The starting design was an antibody Fv of 231 residues directed at a PDZ domain-containing protein from Caballeronia, of which the sequence here may be a single domain. Its heavy-chain CDR-H3 lay along a target helix, its light-chain CDR-L3 met the end of that helix, and CDR-H1 and CDR-H2 reached a neighbouring loop. All structures and binding outcomes were computed, not measured.

Target: MRQDIEVGDHLLAINVEQKYNPADKAEAIGFNVRVIVTRHDGMPVRGSTLAEDSGELTGAHGPYTTVADAIAHGESWGRHFVARILGGAV

Starting design: VH: EVQLVESGGVVVQPGGSLRLSCAASGFTFSNYFMSWVRQAPGKGLEWVSLITQRGSFTYYADSVKGRFTISRDNSKNSLYLQMSSLRAEDTALYYCASEKFTVGDGPYWFIDVWGKGTTVTVSS VL: DIQMTQSPSSLSASVGDRVTITCQASQVIDRELNWYQQKPGKAPKLLIYDATSLHTGVPSRFSGSGSGTDFTFTISSLQPEDIATYYCQQDYTAHITFGPGTKVDIK

Here is the predicted structure of the unmutated complex.
């Protein structure tokens, strides 16, 4: 599942994936989230880098219980990345 | 089981160069921002440099800008600091540190895991 | 860069005393402030993030407050194991800065 959110000059592509127990692949264990940050004008986010990729945000704390929680976390991460790292408008 | 282990600290002449390494284990290295933080003998903590998850963005303290280069190799779970034009004031214990992102009442970044440090001494 | 100051630079107190340390930022940093403890010969350890939130496993005698530019760190009842230097740290921008530290000793 994907949801796009505009933050100033940037776009957050919030990608949510169903995760399964590695020991039992019929068992769903929640959701992972990954955020791709781009500029909506198509220019690179920095230098020659067209997009920044958060990687998997659920790390050692396990997957989110719902898609809505995964999306909220991804949005929060993306907005903070833009503000802190890119220095863009919120 | 989360570990950061620094290496490469030695005694070096002023104007010299040195590369520090940091080996990460017990966590997904590529999901974390990484920093170098140093502490001169008997002094406080001084942040040196930060690198984002993929290495796309790097930031430096003014005291080291233009002389130090932070890099990472996510396939080797390794962080690096290339130091050049070393000065006596660069003498310090250098920590490798990872930043964690969490969503409690809002999004927060903080330095969560620290290594034991590696000592760099710049001395004639 | 955002400059951080701390007060006092050092203090001595008795076991059971309330200890208060202040931290001030040179510009508004909202709540983007963390507190670290460093015991002699050890790496720093996170105690408080986002000005007020206790990190996992941190005893409840530690607390933080403030927002904007003025922040306070409190040990409600000083214990012998709390001998350390305490640092505030902002991460409001990618250019992280630490305060100069406050050394806490037992009388």
């Amino acid at each position: 599942m994907r949801q796009d959110i505009e933050v100033g000059d940037h776009l957050l592509a919030i990608n949510v994936e169903q995760k399964y127990n590695p020991a039992d692949k019929a068992e769903a264990i929640g959701f992972n989230v990954r955020v791709i940050v781009t500029r909506h004008d198509g220019m690179p986010v920095r230098g020659s880098t067209l997009a920044e990729d958060s990687g998997e945000l659920t790390g050692a704390h396990g997957p989110y219980t719902t898609v809505a929680d995964a999306i909220a976390h991804g949005e929060s991460w993306g907005r903070h990345f833009v503000a802190r790292i890119l220095g863009g408008a919120v | 089981e989360v570990q950061l282990v620094e290496s490469g600290g030695v005694v070096v002449q002023p104007g010299g160069s040195l590369r520090l390494s940091c080996a990460a284990s017990g966590f997904t290295f590529s999901n974390y921002f990484m920093s170098w933080v140093r502490q001169a003998p008997g002094k406080g903590l001084e942040w040196v440099s930060l690198i984002t998850q993929r290495g796309s963005f790097t930031y430096y303290a003014d005291s080291v800008k233009g002389r130090f280069t932070i890099s990472r190799d996510n396939s080797k779970n390794s962080l690096y600091l290339q130091m050049s034009s070393l000065r006596a004031e660069d003498t310090a214990l250098y920590y490798c540190a990872s930043e964690k992102f969490t969503v409690g009442d809002g999004p927060y970044w903080f330095i969560d895991v620290w290594g034991k440090g590696t000592t760099v001494t710049v001395s004639s | 860069d955002i400059q951080m100051t701390q007060s006092p630079s050092s203090l001595s107190a008795s076991v059971g005393d309330r200890v208060t340390i202040t931290c001030q930022a040179s510009q508004v940093i909202d709540r983007e402030l963390n507190w670290y403890q460093q015991k002699p010969g050890k790496a720093p350890k996170l105690l408080i993030y986002d000005a007020t939130s206790l990190h996992t496993g941190v005893p409840s005698r530690f607390s933080g407050s403030g927002s904007g530019t003025d922040f306070t760190f409190t040990i409600s009842s000083l214990q012998p194991e709390d001998i350390a230097t305490y640092y505030c740290q902002q991460d409001y921008t990618a250019h992280i800065t630490f305060g100069p530290g406050t050394k806490v000793d037992i009388k």

Residues are numbered sequentially along each chain, not by an antibody scheme. A script chose the swaps, and each mutant was built from and compared with the best design so far, the reference.

With heavy-chain Phe57Thr and light-chain Ile96Trp, predicted association with the target deteriorated sharply. Phe57, in CDR-H2, had rested against target Arg46, Glu52, Phe81, Ile85 and Leu86, bridging loop and helix, while Ile96 in CDR-L3 only grazed target Arg84. The mutant could not be placed reliably, so its contacts were unknown.

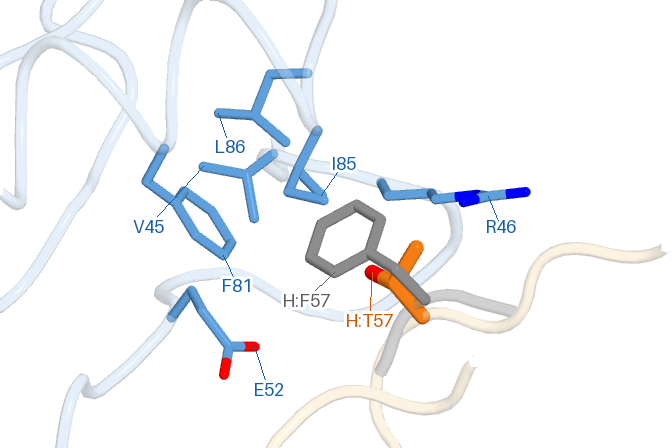
Heavy-chain Phe57Thr on the reference pose near target Arg46, Phe81 and Ile85, with old side chains gray, new ones orange and target residues blue. Dashes in these pictures mark polar contacts in a single prediction; the text goes by what most predictions agree on, which may be fewer bonds.

When heavy-chain Phe57Thr/Gly104Asn was made, binding was expected to be much poorer. Gly104, in CDR-H3, had no lasting target contact, although replacing a glycine can restrict a loop's shape. No dependable pose emerged.

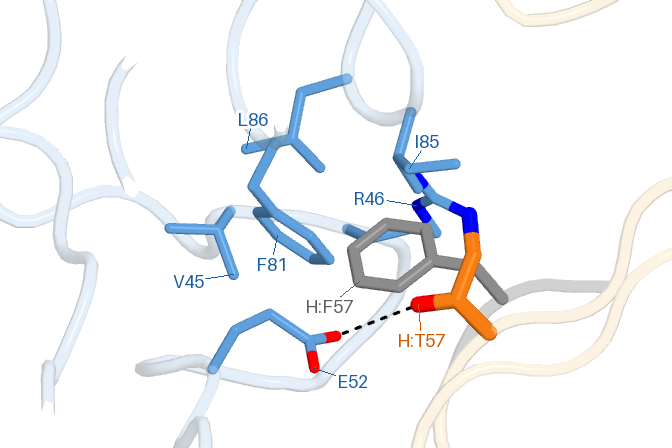
Heavy-chain Phe57Thr beside target Arg46, Glu52 and Ile85.

The mutant carrying heavy-chain Phe57Thr/Thr58Ile/Thr102Val fell far short of the reference in predicted binding. Thr58 had only brushed target Arg46, and Thr102 had no steady partner. Making both more hydrophobic did not offset the change, and the pose was again uncertain.

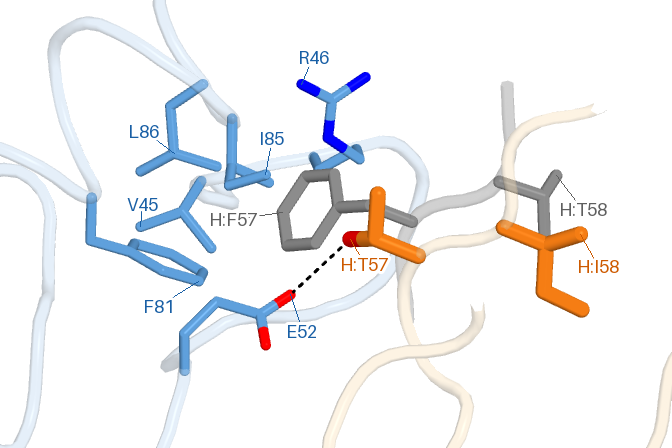
Heavy-chain Phe57Thr/Thr58Ile near target Val45, Arg46 and Glu52.

For heavy-chain Tyr32His/Phe57Thr with light-chain His95Pro, modelled binding got much worse, with no trustworthy placement. Neither Tyr32 nor His95 had consistently touched the target, leaving Phe57 as the only interface residue altered.

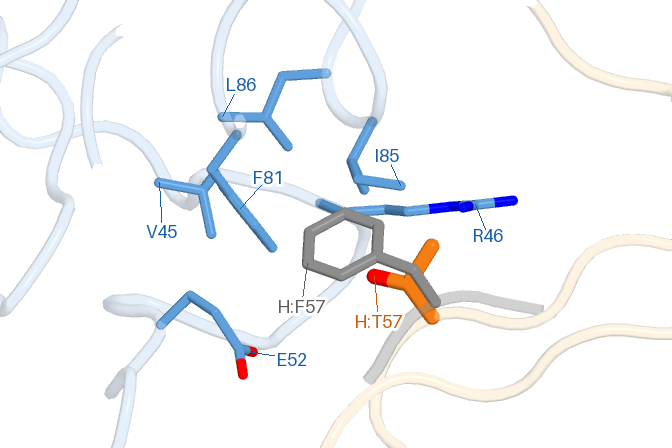
Heavy-chain Phe57Thr on the reference pose, among target Glu52, Phe81 and Leu86.

With heavy-chain Ser56Gly/Phe57Thr and light-chain Ile96Trp introduced, predicted affinity fell steeply and the pose was unresolved. The swap at 56 removed a serine that had hydrogen-bonded to target Glu52. Since all the mutants so far shared Phe57Thr, the starting design probably depended on that ring, though the swap was never made alone.

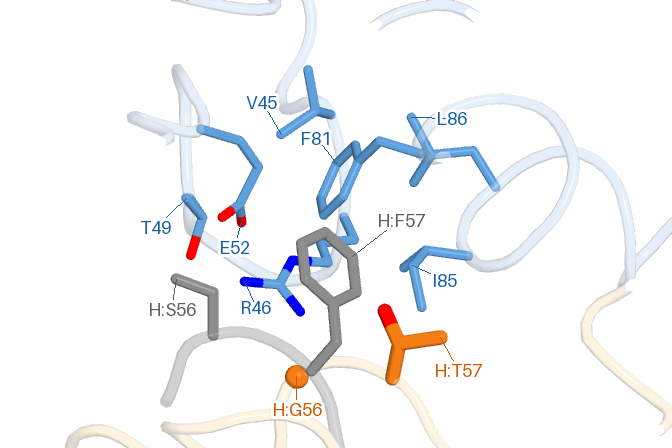
Heavy-chain Ser56Gly/Phe57Thr near target Thr49, Glu52 and Ile85.

With heavy-chain Val103Ala and light-chain Asp91Thr/Ile96Val, predicted association seemed to hold, and the reference was kept. Ala103 still met target His73, and Val96 still grazed target Arg84. Thr91 retained the hydrogen bond to that arginine, which came from the binder's backbone and so apparently did not need an acidic side chain.

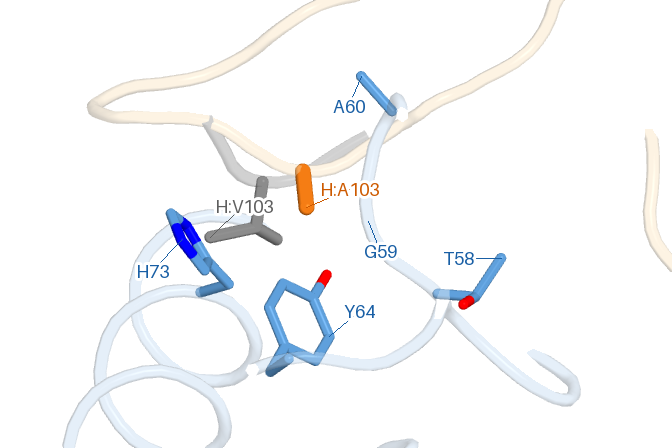
Heavy-chain Val103Ala near target Tyr64 and His73, with the reference laid onto the mutant's pose.

When heavy-chain Tyr59Trp/Val103Leu/Pro107Ile was made, binding was predicted to be far poorer. Tyr59 had lain against target Ile85, hydrogen-bonding to its backbone and to target Arg46. In CDR-H3, Val103 had met target His73, and Pro107 target Ser76 and His80. All three replacements were bulkier and may have crowded the interface, but no reliable pose was available to show it.

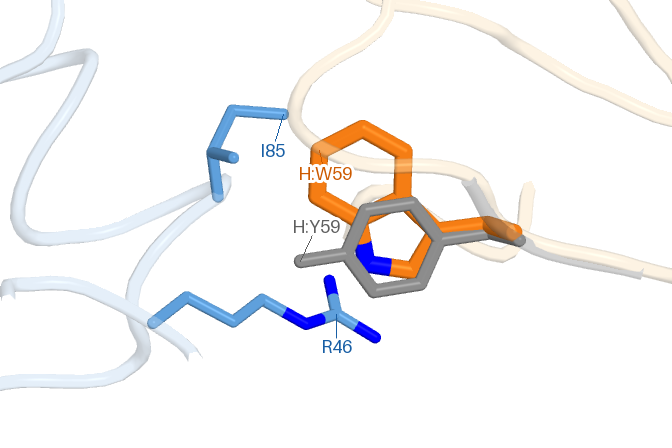
Heavy-chain Tyr59Trp on the reference pose, beside target Arg46 and Ile85.

The binder carrying heavy-chain Tyr59Trp/Phe101Tyr and light-chain Tyr92Ile greatly underperformed the reference in computed binding and had no settled pose. Phe101 had sat against target Ser76 and Trp77, where an added hydroxyl would need room and a partner, whereas Tyr92 had only skimmed target Arg84. The recurrence of Tyr59Trp cast suspicion on the larger ring without isolating it.

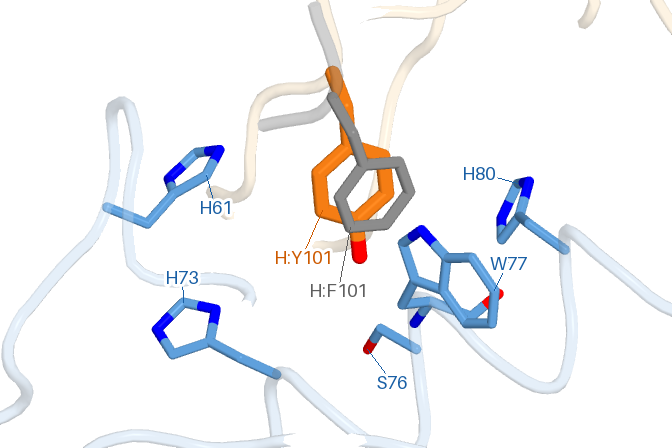
Heavy-chain Phe101Tyr near target Ser76, Trp77 and His80.

For heavy-chain Phe33Leu/Ser56Ala with light-chain Asp91Pro, predicted binding got better, and this mutant became the reference. Leu33, in CDR-H1, touched target Phe81 and Ile85 more lightly than phenylalanine had. Ala56 exchanged the serine's hydrogen bond for backbone bonds to target Ser48 and Glu52, and Pro91 kept the backbone bond to target Arg84.

Heavy-chain Thr52 moved from target Ile85 to a hydrogen bond with target Glu52, and heavy-chain Phe57 lost its packing against target Arg46 and Phe81. CDR-H2 appeared to have settled toward the target loop, though no single swap could be credited.

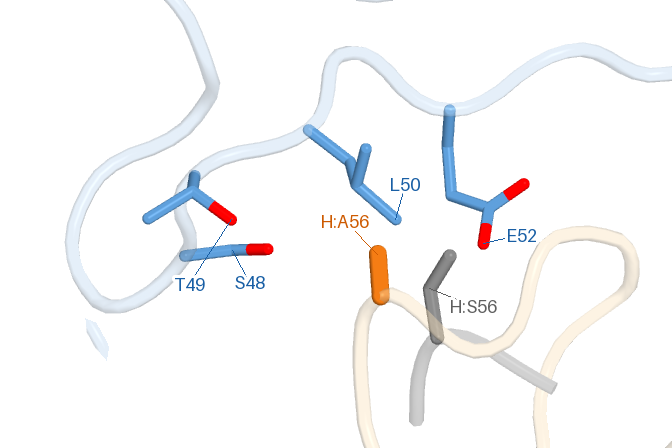
Heavy-chain Ser56Ala beside target Ser48, Thr49 and Glu52.

With heavy-chain Ala56Gly/Tyr59Thr introduced, predicted affinity fell. Gly56 kept a backbone bond to target Glu52 but lost the alanine's packing there and the bond to target Ser48. The shorter Thr59 no longer reached target Ile85, and heavy-chain Phe57 shifted from target Leu86 back to Arg46. The lost contacts plausibly outweighed that one gain.

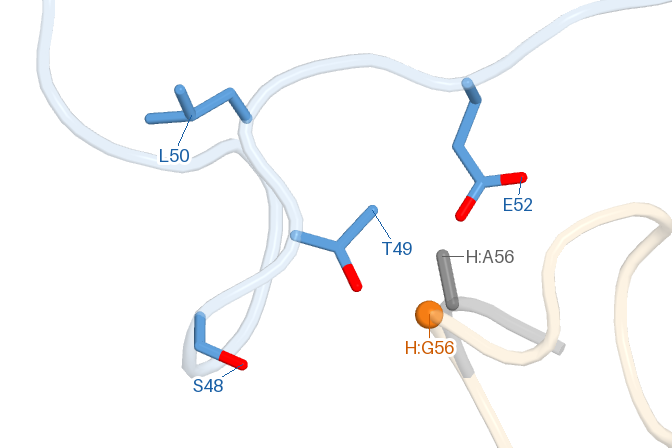
Heavy-chain Ala56Gly beside target Ser48 and Glu52.

With heavy-chain Thr102Val and light-chain Ile96Trp, modelled association deteriorated severely, leaving no credible pose. Thr102 had made no lasting contact and Ile96 only a marginal one, with target Arg84. The old contacts did not explain the loss, although a bulky indole near that arginine could have been disruptive.

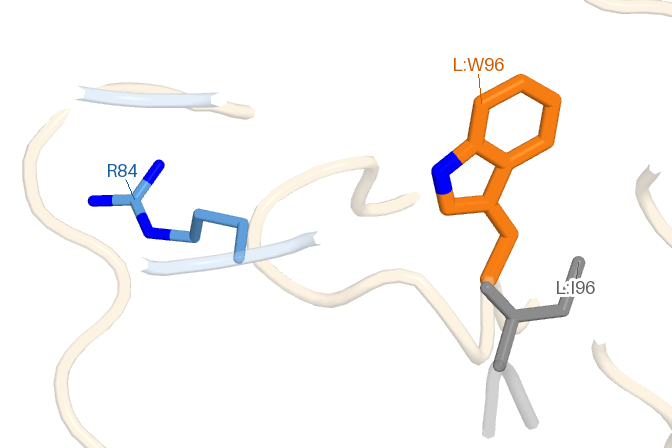
Light-chain Ile96Trp beside target Arg84.

When heavy-chain Ala56Gly/Phe57Thr/Tyr59Thr was made, binding was predicted to be better, and the mutant became the reference. Phe57 had been lying against target Val45, Ile85 and Leu86. Thr57 kept Ile85, met target Arg46 and hydrogen-bonded to target Glu52 through both backbone and side chain. Gly56 now bonded to target Thr49, and Thr59 again lost the tyrosine's contacts. Heavy-chain Gln53 gained target Ser54, while heavy-chain Arg54 let go of target Glu52.

Only Phe57Thr separated this mutant from Ala56Gly/Tyr59Thr, so threonine was the better residue here, despite its showing in the starting design. A small polar side chain probably paid off only once the surrounding swaps let CDR-H2 sit differently against the target loop.

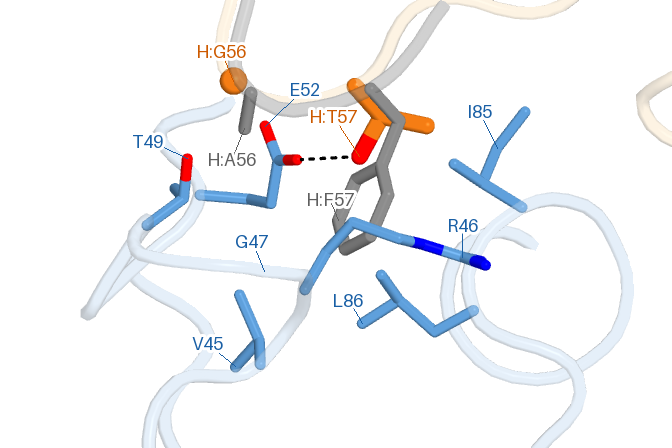
Heavy-chain Ala56Gly/Phe57Thr near target Arg46, Thr49, Glu52 and Ile85.

The mutant carrying heavy-chain Ser30Ile/Leu50Phe and light-chain Glu32Thr trailed the reference badly in predicted binding. Phe50 made firmer contact with target Ile85, but light-chain Ala94 lost its own contact there. Ile30 gave up a slight touch on target Gly55, and heavy-chain Asn31 lost packing against target Glu56. In CDR-L1, Thr32 lacked the glutamate's hydrogen bond and packing with target His80, a likely contributor given its shorter reach.

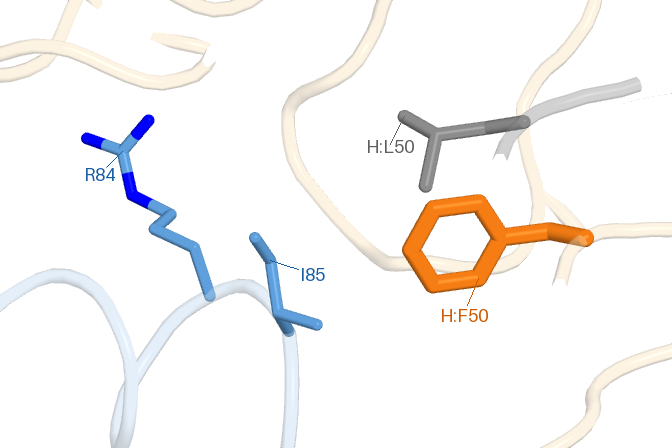
Heavy-chain Leu50Phe beside target Arg84 and Ile85.

For heavy-chain Arg54Lys with light-chain Pro91Arg/Ala94Ser, computed binding got far worse, and no pose was dependable. Arg54 had formed a salt bridge with target Asp53, despite lying near the like-charged target Arg34. Pro91 and Ala94 had both bonded to target Arg84 through their backbones. Aspartate, threonine and proline had all been accommodated at 91, so an arginine there may have repelled target Arg84, although the other swaps could also have contributed.

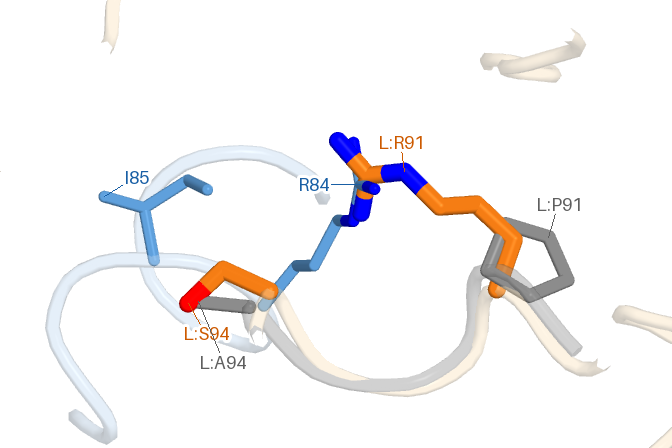
Light-chain Pro91Arg/Ala94Ser on the reference pose, beside target Arg84 and Ile85.

With heavy-chain Gln53Thr/Tyr108Ser introduced, predicted affinity rose, and this mutant became the reference. Gln53 had touched target Ser54 and hydrogen-bonded to its backbone, whereas the shorter Thr53 bonded to the backbone of target Asp53. Position 108, in CDR-H3, had no steady contact before or after. The contacts did not clearly explain the gain or assign it to either swap.

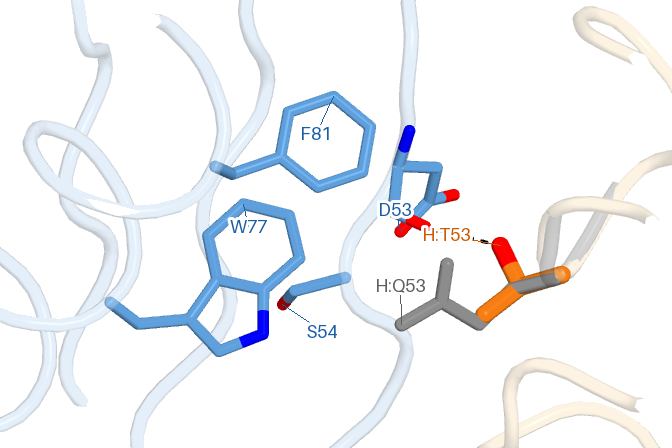
Heavy-chain Gln53Thr near target Asp53, Ser54 and Trp77.

With heavy-chain Thr53Gln and light-chain Ile96Trp, predicted association deteriorated markedly. Gln53 resumed its contacts with target Ser54, and Trp96 had no steady partner. Target Arg84 lost its salt bridge with heavy-chain Glu99, its packing with heavy-chain Trp109 and its bond to light-chain Pro91, pairing instead with light-chain Asp30. Because glutamine had served at 53 in earlier references, the tryptophan was the likelier cause of this rearrangement.

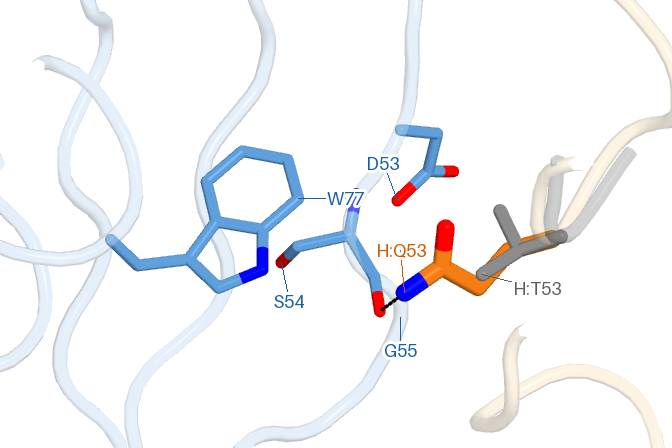
Heavy-chain Thr53Gln near target Asp53, Ser54 and Gly55.

When heavy-chain Gly56Glu/Val103Ile was made, binding was expected to be much poorer. Glu56 kept the backbone bond to target Thr49 and added packing there, while Ile103 reached target Ser76 as well as His73. These added contacts did not account for the loss, though a new carboxylate near target Glu52 and Asp53 may have been unfavorable.

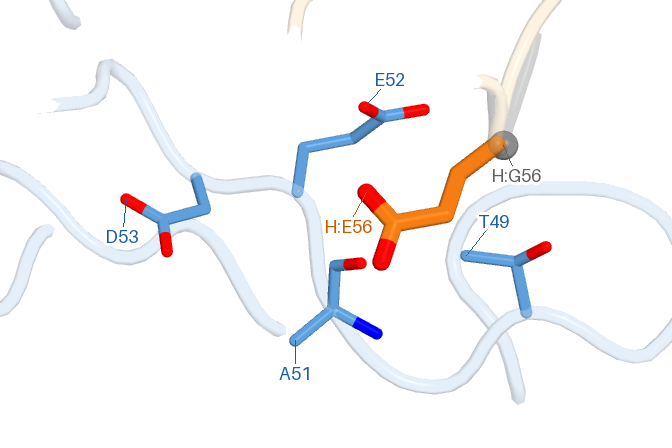
Heavy-chain Gly56Glu near target Thr49, Glu52 and Asp53.

The best design overall carried heavy-chain Phe33Leu/Gln53Thr/Ser56Gly/Phe57Thr/Tyr59Thr/Tyr108Ser and light-chain Asp91Pro. It was predicted to bind far better than the starting design, with a confidently modelled interface.

Final design: VH: EVQLVESGGVVVQPGGSLRLSCAASGFTFSNYLMSWVRQAPGKGLEWVSLITTRGGTTTYADSVKGRFTISRDNSKNSLYLQMSSLRAEDTALYYCASEKFTVGDGPSWFIDVWGKGTTVTVSS VL: DIQMTQSPSSLSASVGDRVTITCQASQVIDRELNWYQQKPGKAPKLLIYDATSLHTGVPSRFSGSGSGTDFTFTISSLQPEDIATYYCQQPYTAHITFGPGTKVDIK

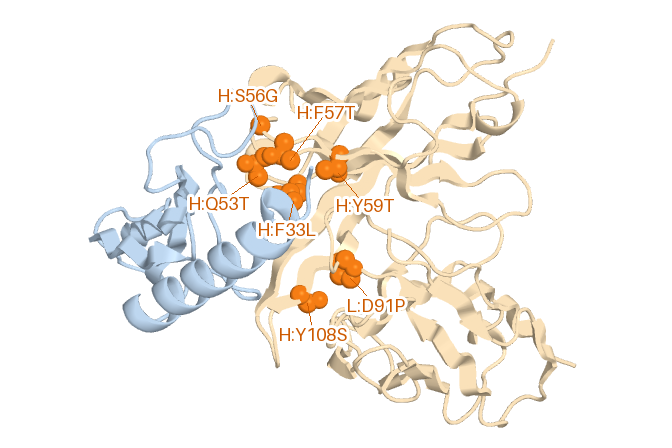
The final complex, with the target pale blue, the binder pale orange and side chains differing from the start as orange spheres.

Overall, the predictions favored a binder that enclosed target Arg84 with an acid at heavy-chain 99, an aromatic ring at heavy-chain 109 and the backbone of light-chain 91, 93 and 94. Along the rest of the helix, from target His73 to His80, they favored retaining the nonpolar heavy-chain Phe101, Val103 and Pro107, with light-chain Glu32 hydrogen-bonding to His80. At the acidic target loop, they favored small hydroxyl side chains at heavy-chain 52, 53 and 57 to bond with target Glu52 and the Asp53 backbone. These were supported by heavy-chain Gly56, by heavy-chain Arg54 opposite target Asp53 and by heavy-chain Asn31 at target Glu56.

The predictions disfavored mutants with tryptophan at light-chain 96 or heavy-chain 59, arginine at light-chain 91, glutamate at heavy-chain 56 or a shortened light-chain 32, although none of these swaps was tested alone. Threonine at heavy-chain 57 was favored only together with the reshaped CDR-H2 around it.